# Nanobody mutations against a zeta toxin domain-containing protein

The site on this target, a zeta toxin domain-containing protein from Pseudonocardiaceae, poses a problem of mixed chemistry. Its strands and an adjoining loop present hydrophobic side chains among carboxylates, amides and backbone polar groups. A binder has to cover the nonpolar surface while supplying partners for any polar groups it takes out of water.

Target sequence: MTAPRRDEAPHLEAIKRSAEAGFRFLHVREAAGGAVTAIHAERKHRGVVETFLLQDVSDAVAARFRSEDYPSGDPVWQEHGTVADVIAALLSLPPPGAPGAPTRKRRVSRSLWMPDGSR

Starting nanobody (VHH): QVQLQESGGGLVQPGGSLRLSCAASGYTFSNYSMSWVRQAPGEGREWVSSINGSSGKTYYADSVKGRFTIARDNVKNTLYLLMDSLKSDDTAVYYCARRDVGLGLGSWGQGTQVTVSS

All structures and outcomes here are model predictions, and none comes from an experiment. Residues are numbered sequentially along each chain, not by an antibody scheme.

In the starting design, CDR1 meets target Asp74 and Pro75, CDR2 lies along target Glu79 to Gly81, and CDR3 reaches from target Asp59 across to Phe65 and Pro71. Mutations are always in the binder. Each variant is compared with the working design, the best one up to that point.

## S33H + S50F

Ser33 in CDR1 hydrogen-bonds to target Gln78 and the His80 backbone, while Ser50 in CDR2 bonds to and rests against that histidine. The pair of mutations is predicted to destabilize the complex severely. No reliable binding geometry emerges, possibly because aromatic rings at both positions crowd a strand that the serines approach closely.

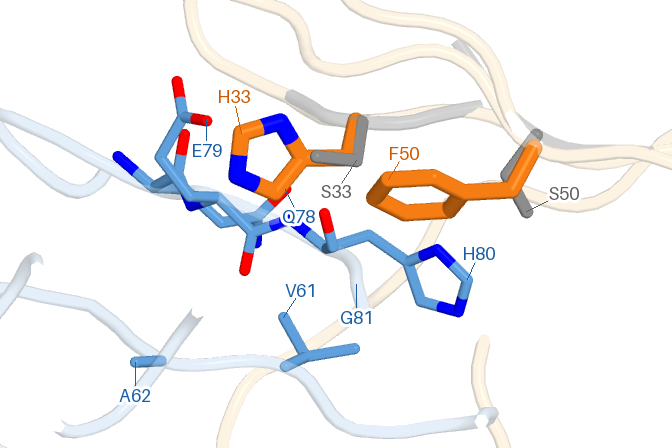
S33H + S50F overlaid on the starting pose near target Gln78 and His80, with old side chains gray, new ones orange and target residues blue. Each close-up shows one of several predicted models, with close polar atoms joined by dashes; the discussion ignores those that don't recur across predictions.

## S30G + N52W

Ser30 in CDR1 only grazes target Lys105, whereas Asn52 in CDR2 fits against target Glu79 and His80, hydrogen-bonding to the former and to the latter's backbone. The predicted effect is negative. The variant's placement is uncertain, but losing the well-connected amide seems a likelier cause than trimming the peripheral serine.

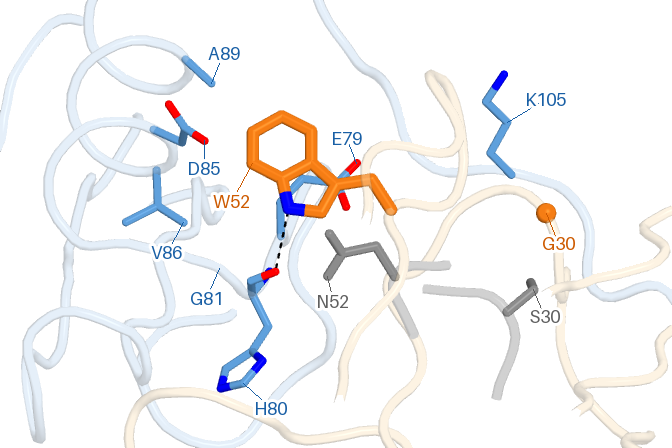
S30G + N52W with target Glu79, His80 and Lys105.

## R99S + G104M

In CDR3, Arg99 forms a salt bridge with target Asp59 and hydrogen-bonds to target Gln55 and, through its own backbone, Gln78. Gly104 brushes target Leu53. This variant is computed to be highly unfavorable, and its contacts cannot be assigned. Serine has neither the charge nor the reach of arginine, a plausible cost, although the added methionine may also interfere.

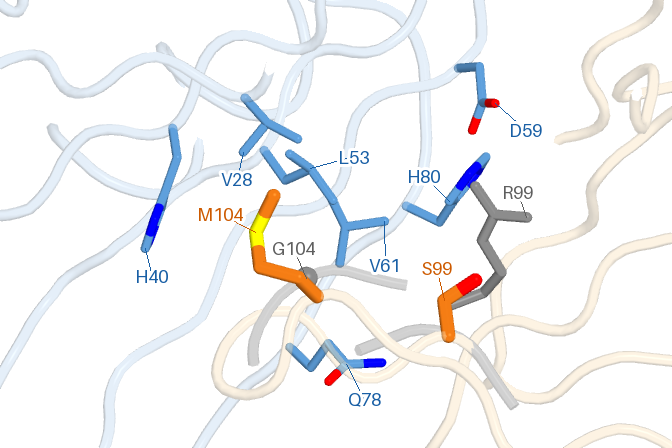
R99S + G104M beside target Leu53, Asp59 and Gln78.

## G104F + L105Y

Gly104 and Leu105 of CDR3 make only glancing contact with target Leu53 and Gln55, respectively. Making both aromatic is predicted to be harmful. There is no dependable structure to explain why, though the loop may need the flexibility or small size of glycine.

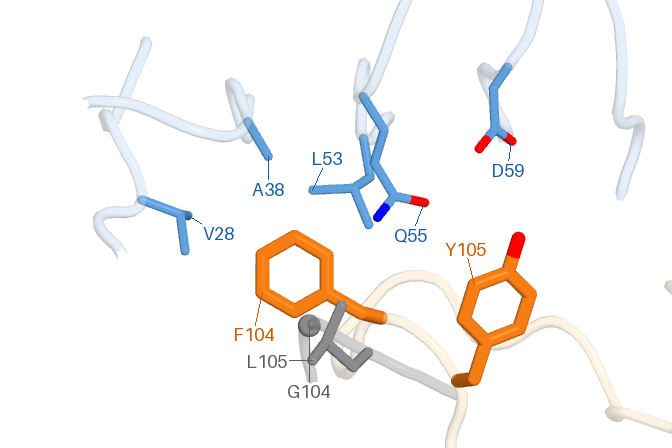
G104F + L105Y near target Leu53 and Gln55.

## Y27F + Y32W

In CDR1, Tyr27 skims target Asp74, while Tyr32 hydrogen-bonds to that aspartate and lies against both it and Pro75. The mutations are predicted to be harmless but bring no gain, so the starting sequence remains the working design.

Phe27 makes no lasting contact. Trp32 keeps the bond to target Asp74 and leans on Pro75 and Gln78, while binder Asn31 loses its bond to the Pro75 backbone. The indole NH can apparently stand in for the tyrosine hydroxyl as a donor.

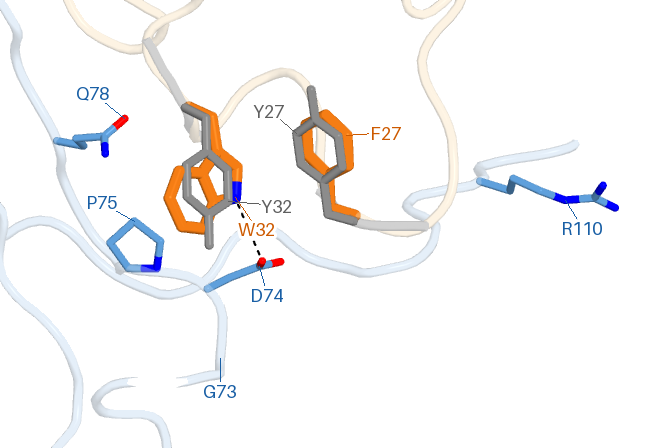
Y27F + Y32W with target Asp74, Pro75 and Gln78.

## S30N + G102F

Ser30 sits just within reach of target Lys105, and Gly102 in CDR3 scarcely meets target His40 and Tyr70. This variant is predicted to stabilize the complex greatly and becomes the working design.

Asn30 remains marginal, but Phe102 settles against target Tyr70 and Pro71. Binder Leu103 picks up target Val28, while Ser33 and Arg99 give up hydrogen bonds to target Gln78 and Gln55, respectively. Covering the tyrosine and proline rings, which glycine cannot do, probably supplies the gain, although neither mutation is tested alone.

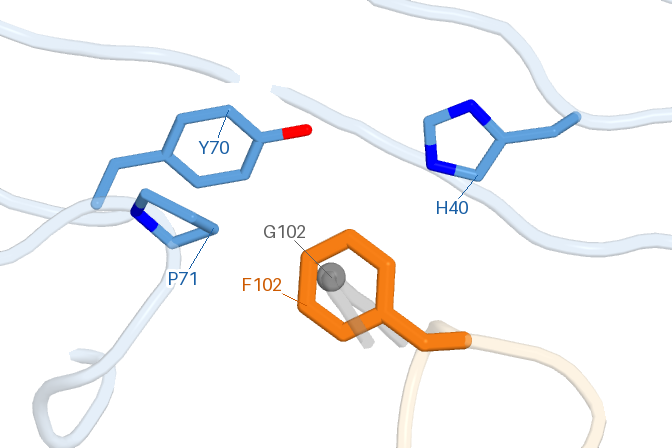
G102F beside target His40, Tyr70 and Pro71.

## N31E + V101F

Asn31 in CDR1 hydrogen-bonds to the backbone of target Pro75, and Val101 in CDR3 nestles among target Thr51, Val61, Ala62 and Phe65. The predicted effect is strongly negative, with no trustworthy pose. A glutamate side chain cannot donate to a backbone carbonyl, and phenylalanine may be too large for the valine's niche. Either could account for the result.

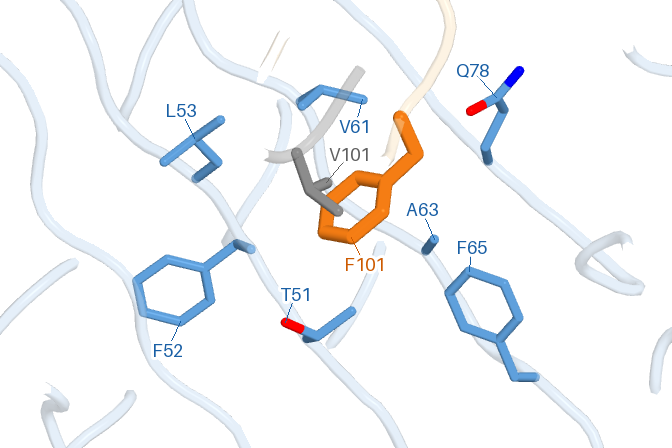
V101F among target Thr51, Val61 and Phe65.

## S55Y + F102S

Ser55 in CDR2 hydrogen-bonds to target Glu79, and Phe102 covers target Tyr70 and Pro71. Replacing them is predicted to be very harmful. The bound arrangement is unresolved, but serine would presumably leave the target's rings uncovered, and tyrosine may hold its hydroxyl too far out for the glutamate.

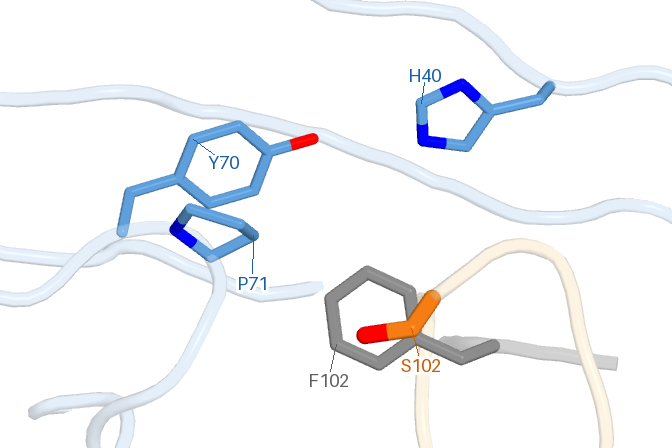
F102S with target His40, Tyr70 and Pro71.

## R98F + F102V

Arg98 in CDR3 has no persistent target partner, while Phe102 rests on target Tyr70 and Pro71. The combination is computed to be unfavorable.

Phe98 also finds no partner, and Val102 only grazes target Leu53 and Pro71. Binder Val101 gains target Ala63, but Thr28 loses its backbone bond to target Asp74 and Leu103 leaves target Val28. Valine at 102 probably covers too little surface to replace the ring.

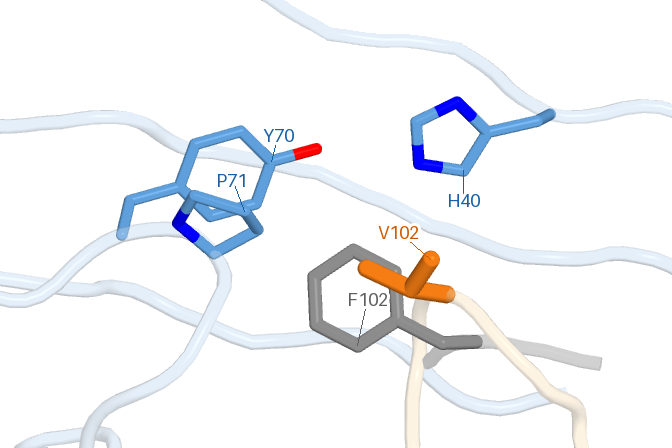
F102V near target His40, Tyr70 and Pro71.

## V101L + F102L

Val101 occupies the strand surface around target Val61 and Phe65, and Phe102 meets the target loop at Tyr70 and Pro71. Leucine at both positions is predicted to destabilize the complex substantially. No clear pose results. Since both residues stay hydrophobic, shape is the likely problem, perhaps the longer side chain at 101.

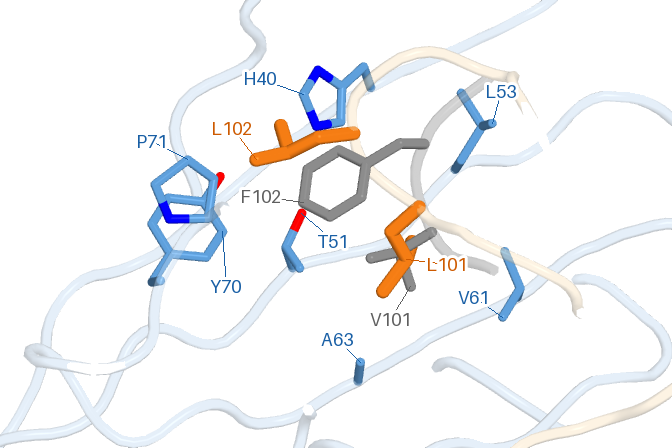
V101L + F102L with target Thr51, Val61, Tyr70 and Pro71.

## Y32K + R99S

Tyr32 bonds to target Asp74 and also contacts Pro75 and Gln78. Arg99 pairs with target Asp59, lies against Val61 and His80, and makes a backbone bond to Gln78. A large negative effect is predicted, and the new contacts are uncertain. Both variants containing R99S fare badly, which suggests that the arginine matters, though here an aromatic ring is lost too.

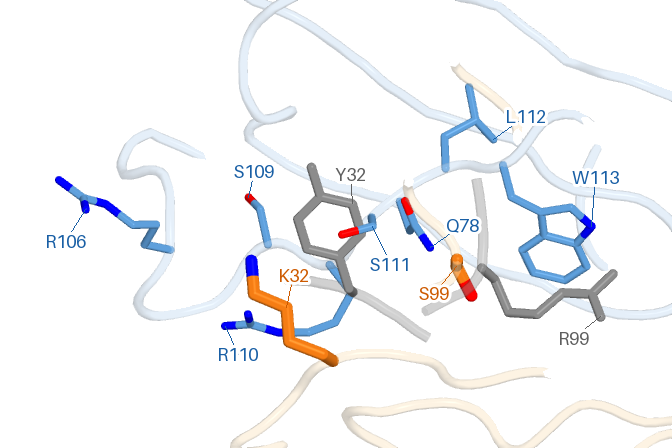
Y32K + R99S with target Gln78, Arg106, Arg110 and Trp113.

## K57R + D100M

Lys57 in CDR2 has no stable target contact, and Asp100 in CDR3 lightly touches target Leu53, Val61 and Gln78. The variant is computed to be very unfavorable and cannot be placed with confidence. Such sparse contacts do not explain the loss; the aspartate may help shape CDR3.

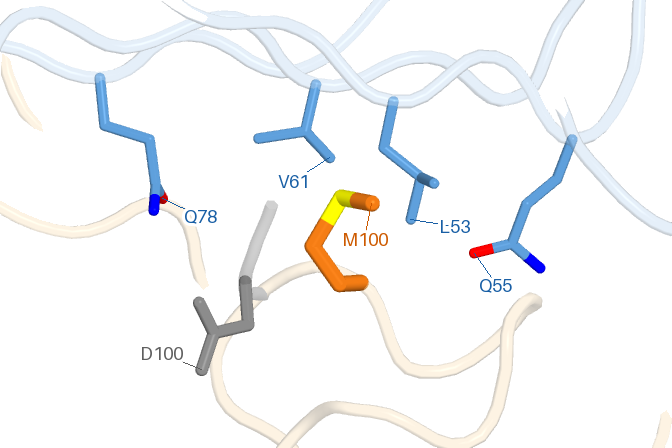
D100M overlaid on the working design's pose near target Leu53, Val61 and Gln78.

## S50L + L103T

Ser50 hydrogen-bonds to target His80, and Leu103 in CDR3 lies against target Val28 and Gln55. The predicted effect is strongly positive, and both mutations join S30N + G102F in the working design.

Leu50 presses against target His80, and binder Tyr59 now contacts that histidine and bonds to its backbone. Thr103 merely brushes target Leu53 and Gln55. Binder Arg99 regains its bond to Gln55 but stops packing against His80, and Val101 loses target Ala62. Leucine may cover the histidine without the bulk of phenylalanine, while threonine may make room for the arginine; their shares cannot be separated.

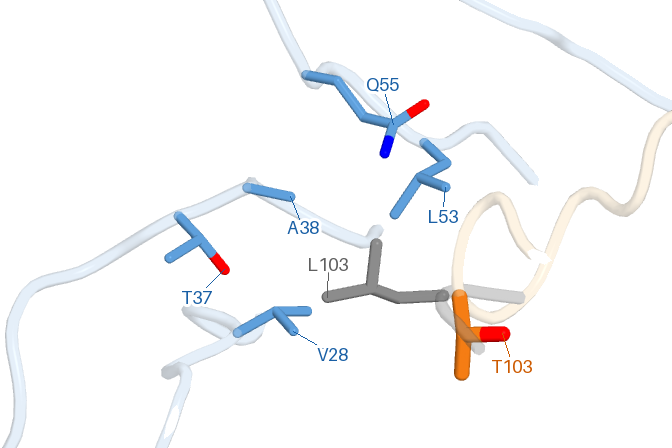
L103T beside target Val28, Leu53 and Gln55.

## D100L + V101I

Asp100 now just skims target Val61, and Val101 sits among target Thr51, Val61, Ala63 and Phe65. These mutations are predicted to be highly harmful.

Leu100 has no lasting contact, and Ile101 keeps the valine's partners. Binder Arg98 gains a salt bridge to target Asp74, and Phe102 trades target Phe65 for His40. The contacts give no clear reason, but both replacements of Asp100 accompany large losses, and the extra carbon at 101 could strain the fit.

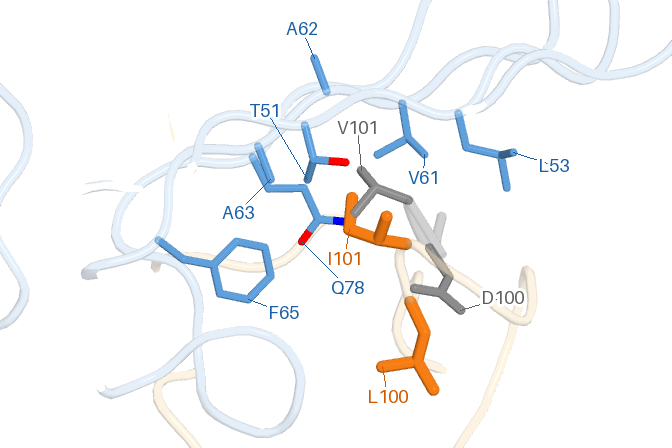
D100L + V101I with target Thr51, Val61, Ala63 and Phe65.

## Y27N + Y32F

Tyr27 makes faint contact with target Asp74, while Tyr32 bonds to it and rests against it and Pro75. The variant is predicted to destabilize the complex sharply, leaving no credible pose. Unlike tyrosine and tryptophan, phenylalanine has no donor for the aspartate, which may explain the contrast with Y27F + Y32W. Losing the ring at 27 could also unsettle CDR1.

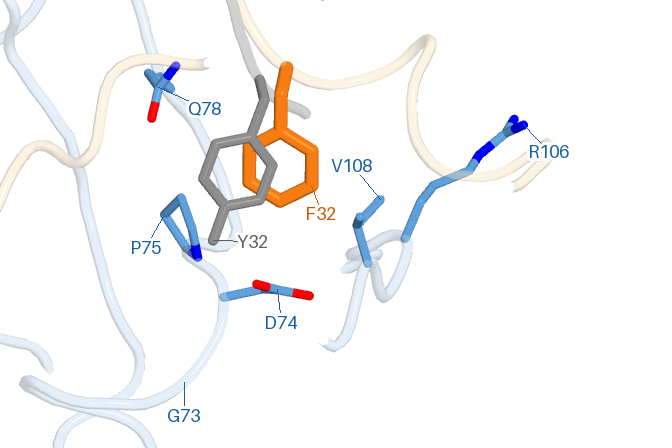
Y32F near target Asp74, Pro75 and Gln78.

## Y59Q + V101Y

Tyr59 in CDR2 covers target His80 and Gly81 and bonds to the His80 backbone. Val101 fills its niche by target Val61 and Ala63. Changing both is computed to be strongly unfavorable.

Gln59 hardly reaches the target. Tyr101 keeps the valine's partners, adds target His40, Phe52 and Leu53, and hydrogen-bonds to Thr51 and the Phe52 and Leu53 backbones. Despite gains at binder Ser33 and Arg99, Thr28 loosens its hold on target Asp74, and Lys57 loses the salt bridge it makes to target Asp85 in the working design. The large ring may shift the whole binder, so a richer local network need not mean a better fit.

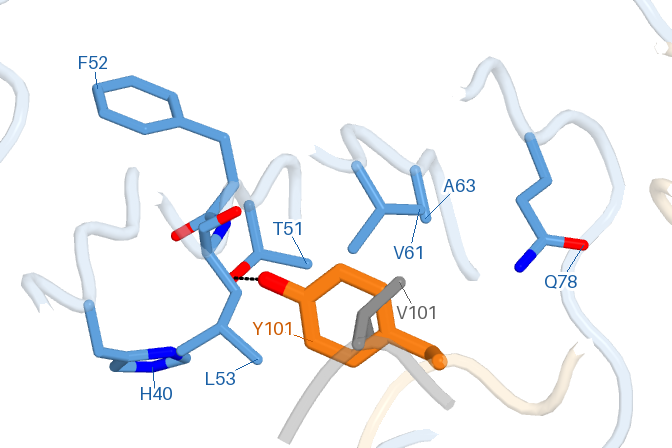
V101Y among target His40, Thr51, Phe52 and Leu53.

## N31V + F102V

Asn31 bonds to the target Pro75 backbone and touches Val76, while Phe102 lies against target Phe65, Tyr70 and Pro71. The double valine is predicted to be harmful.

Val31 contacts target Pro75, Val76 and Trp77 without the hydrogen bond, and Val102 keeps the same partners as the ring. Binder Tyr59 loses target His80, and Arg99 loses target Val61. Missing hydrogen bonds and thinner coverage at 102 may both contribute.

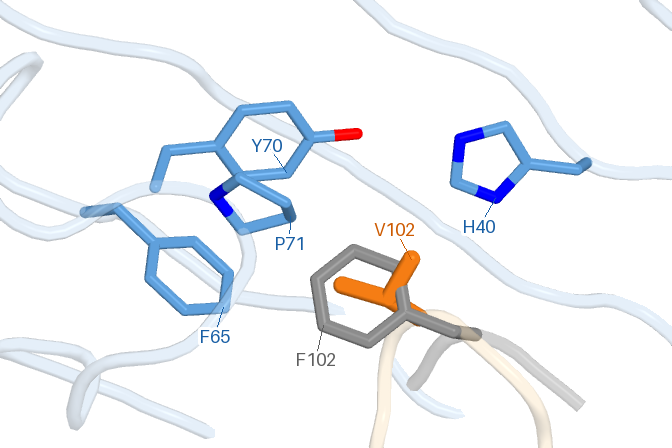
F102V with target Phe65, Tyr70 and Pro71.

## V101P + F102L

Val101 contacts target Thr51, Val61, Ala63 and Phe65, and Phe102 spans target Phe65, Tyr70 and Pro71. The predicted effect is about neutral, and the working design is kept.

Pro101 rests on target Ala63 and Gln78, while Leu102 retains the ring's partners and adds target Thr51. Leucine seems adequate beside a compact neighbor. This points to Leu101 as the trouble in V101L + F102L, although that variant has a different background.

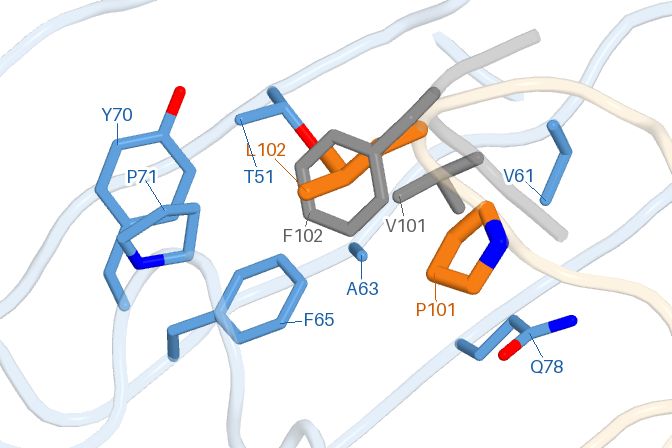
V101P + F102L with target Thr51, Ala63, Phe65 and Tyr70.

## S30N + S50L + G102F + L103T

The best design overall carries these four mutations and is predicted to form a far more stable complex than the starting nanobody, with a confidently modelled interface.

Final sequence: QVQLQESGGGLVQPGGSLRLSCAASGYTFNNYSMSWVRQAPGEGREWVSLINGSSGKTYYADSVKGRFTIARDNVKNTLYLLMDSLKSDDTAVYYCARRDVFTGLGSWGQGTQVTVSS

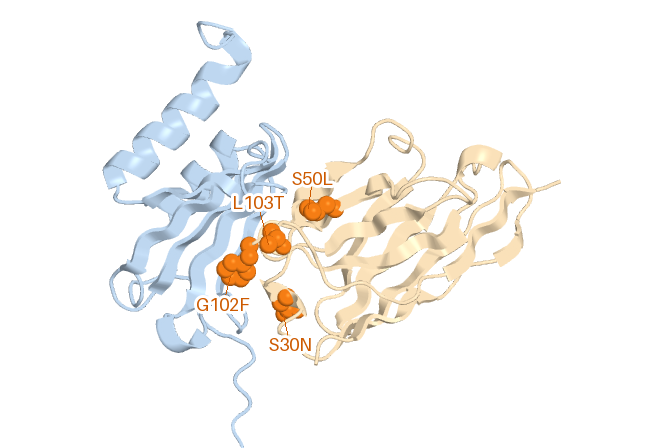
The whole final complex, with the target pale blue, the binder pale orange and side chains that differ from the start as orange spheres.

Because the mutations come in pairs, the preferences at single positions are inferences. In CDR3, the predictions favor a compact nonpolar residue at 101, valine or possibly proline, against the target strands around Ala63. Beside it they favor a larger hydrophobe at 102, phenylalanine or possibly leucine, over target Phe65, Tyr70 and Pro71. They also favor Leu50 against target His80 in combination with Thr103.

Around this packing, the target's acidic residues call for donors and positive charges. Binder Thr28 and an aromatic donor at 32 serve target Asp74, Asn52 and Ser55 serve target Glu79, and Arg99 and Lys57 pair with target Asp59 and Asp85, respectively. Binder Asn31 and Tyr59 bond to the target backbone.

The predictions argue against enlarging position 101, shrinking 102 to valine or serine, replacing Asp100 with a hydrophobe, adding bulk at Gly104, and exchanging small hydrogen-bonding residues for aromatic rings. They favor adding nonpolar surface where there is room for it while keeping the target's polar groups paired.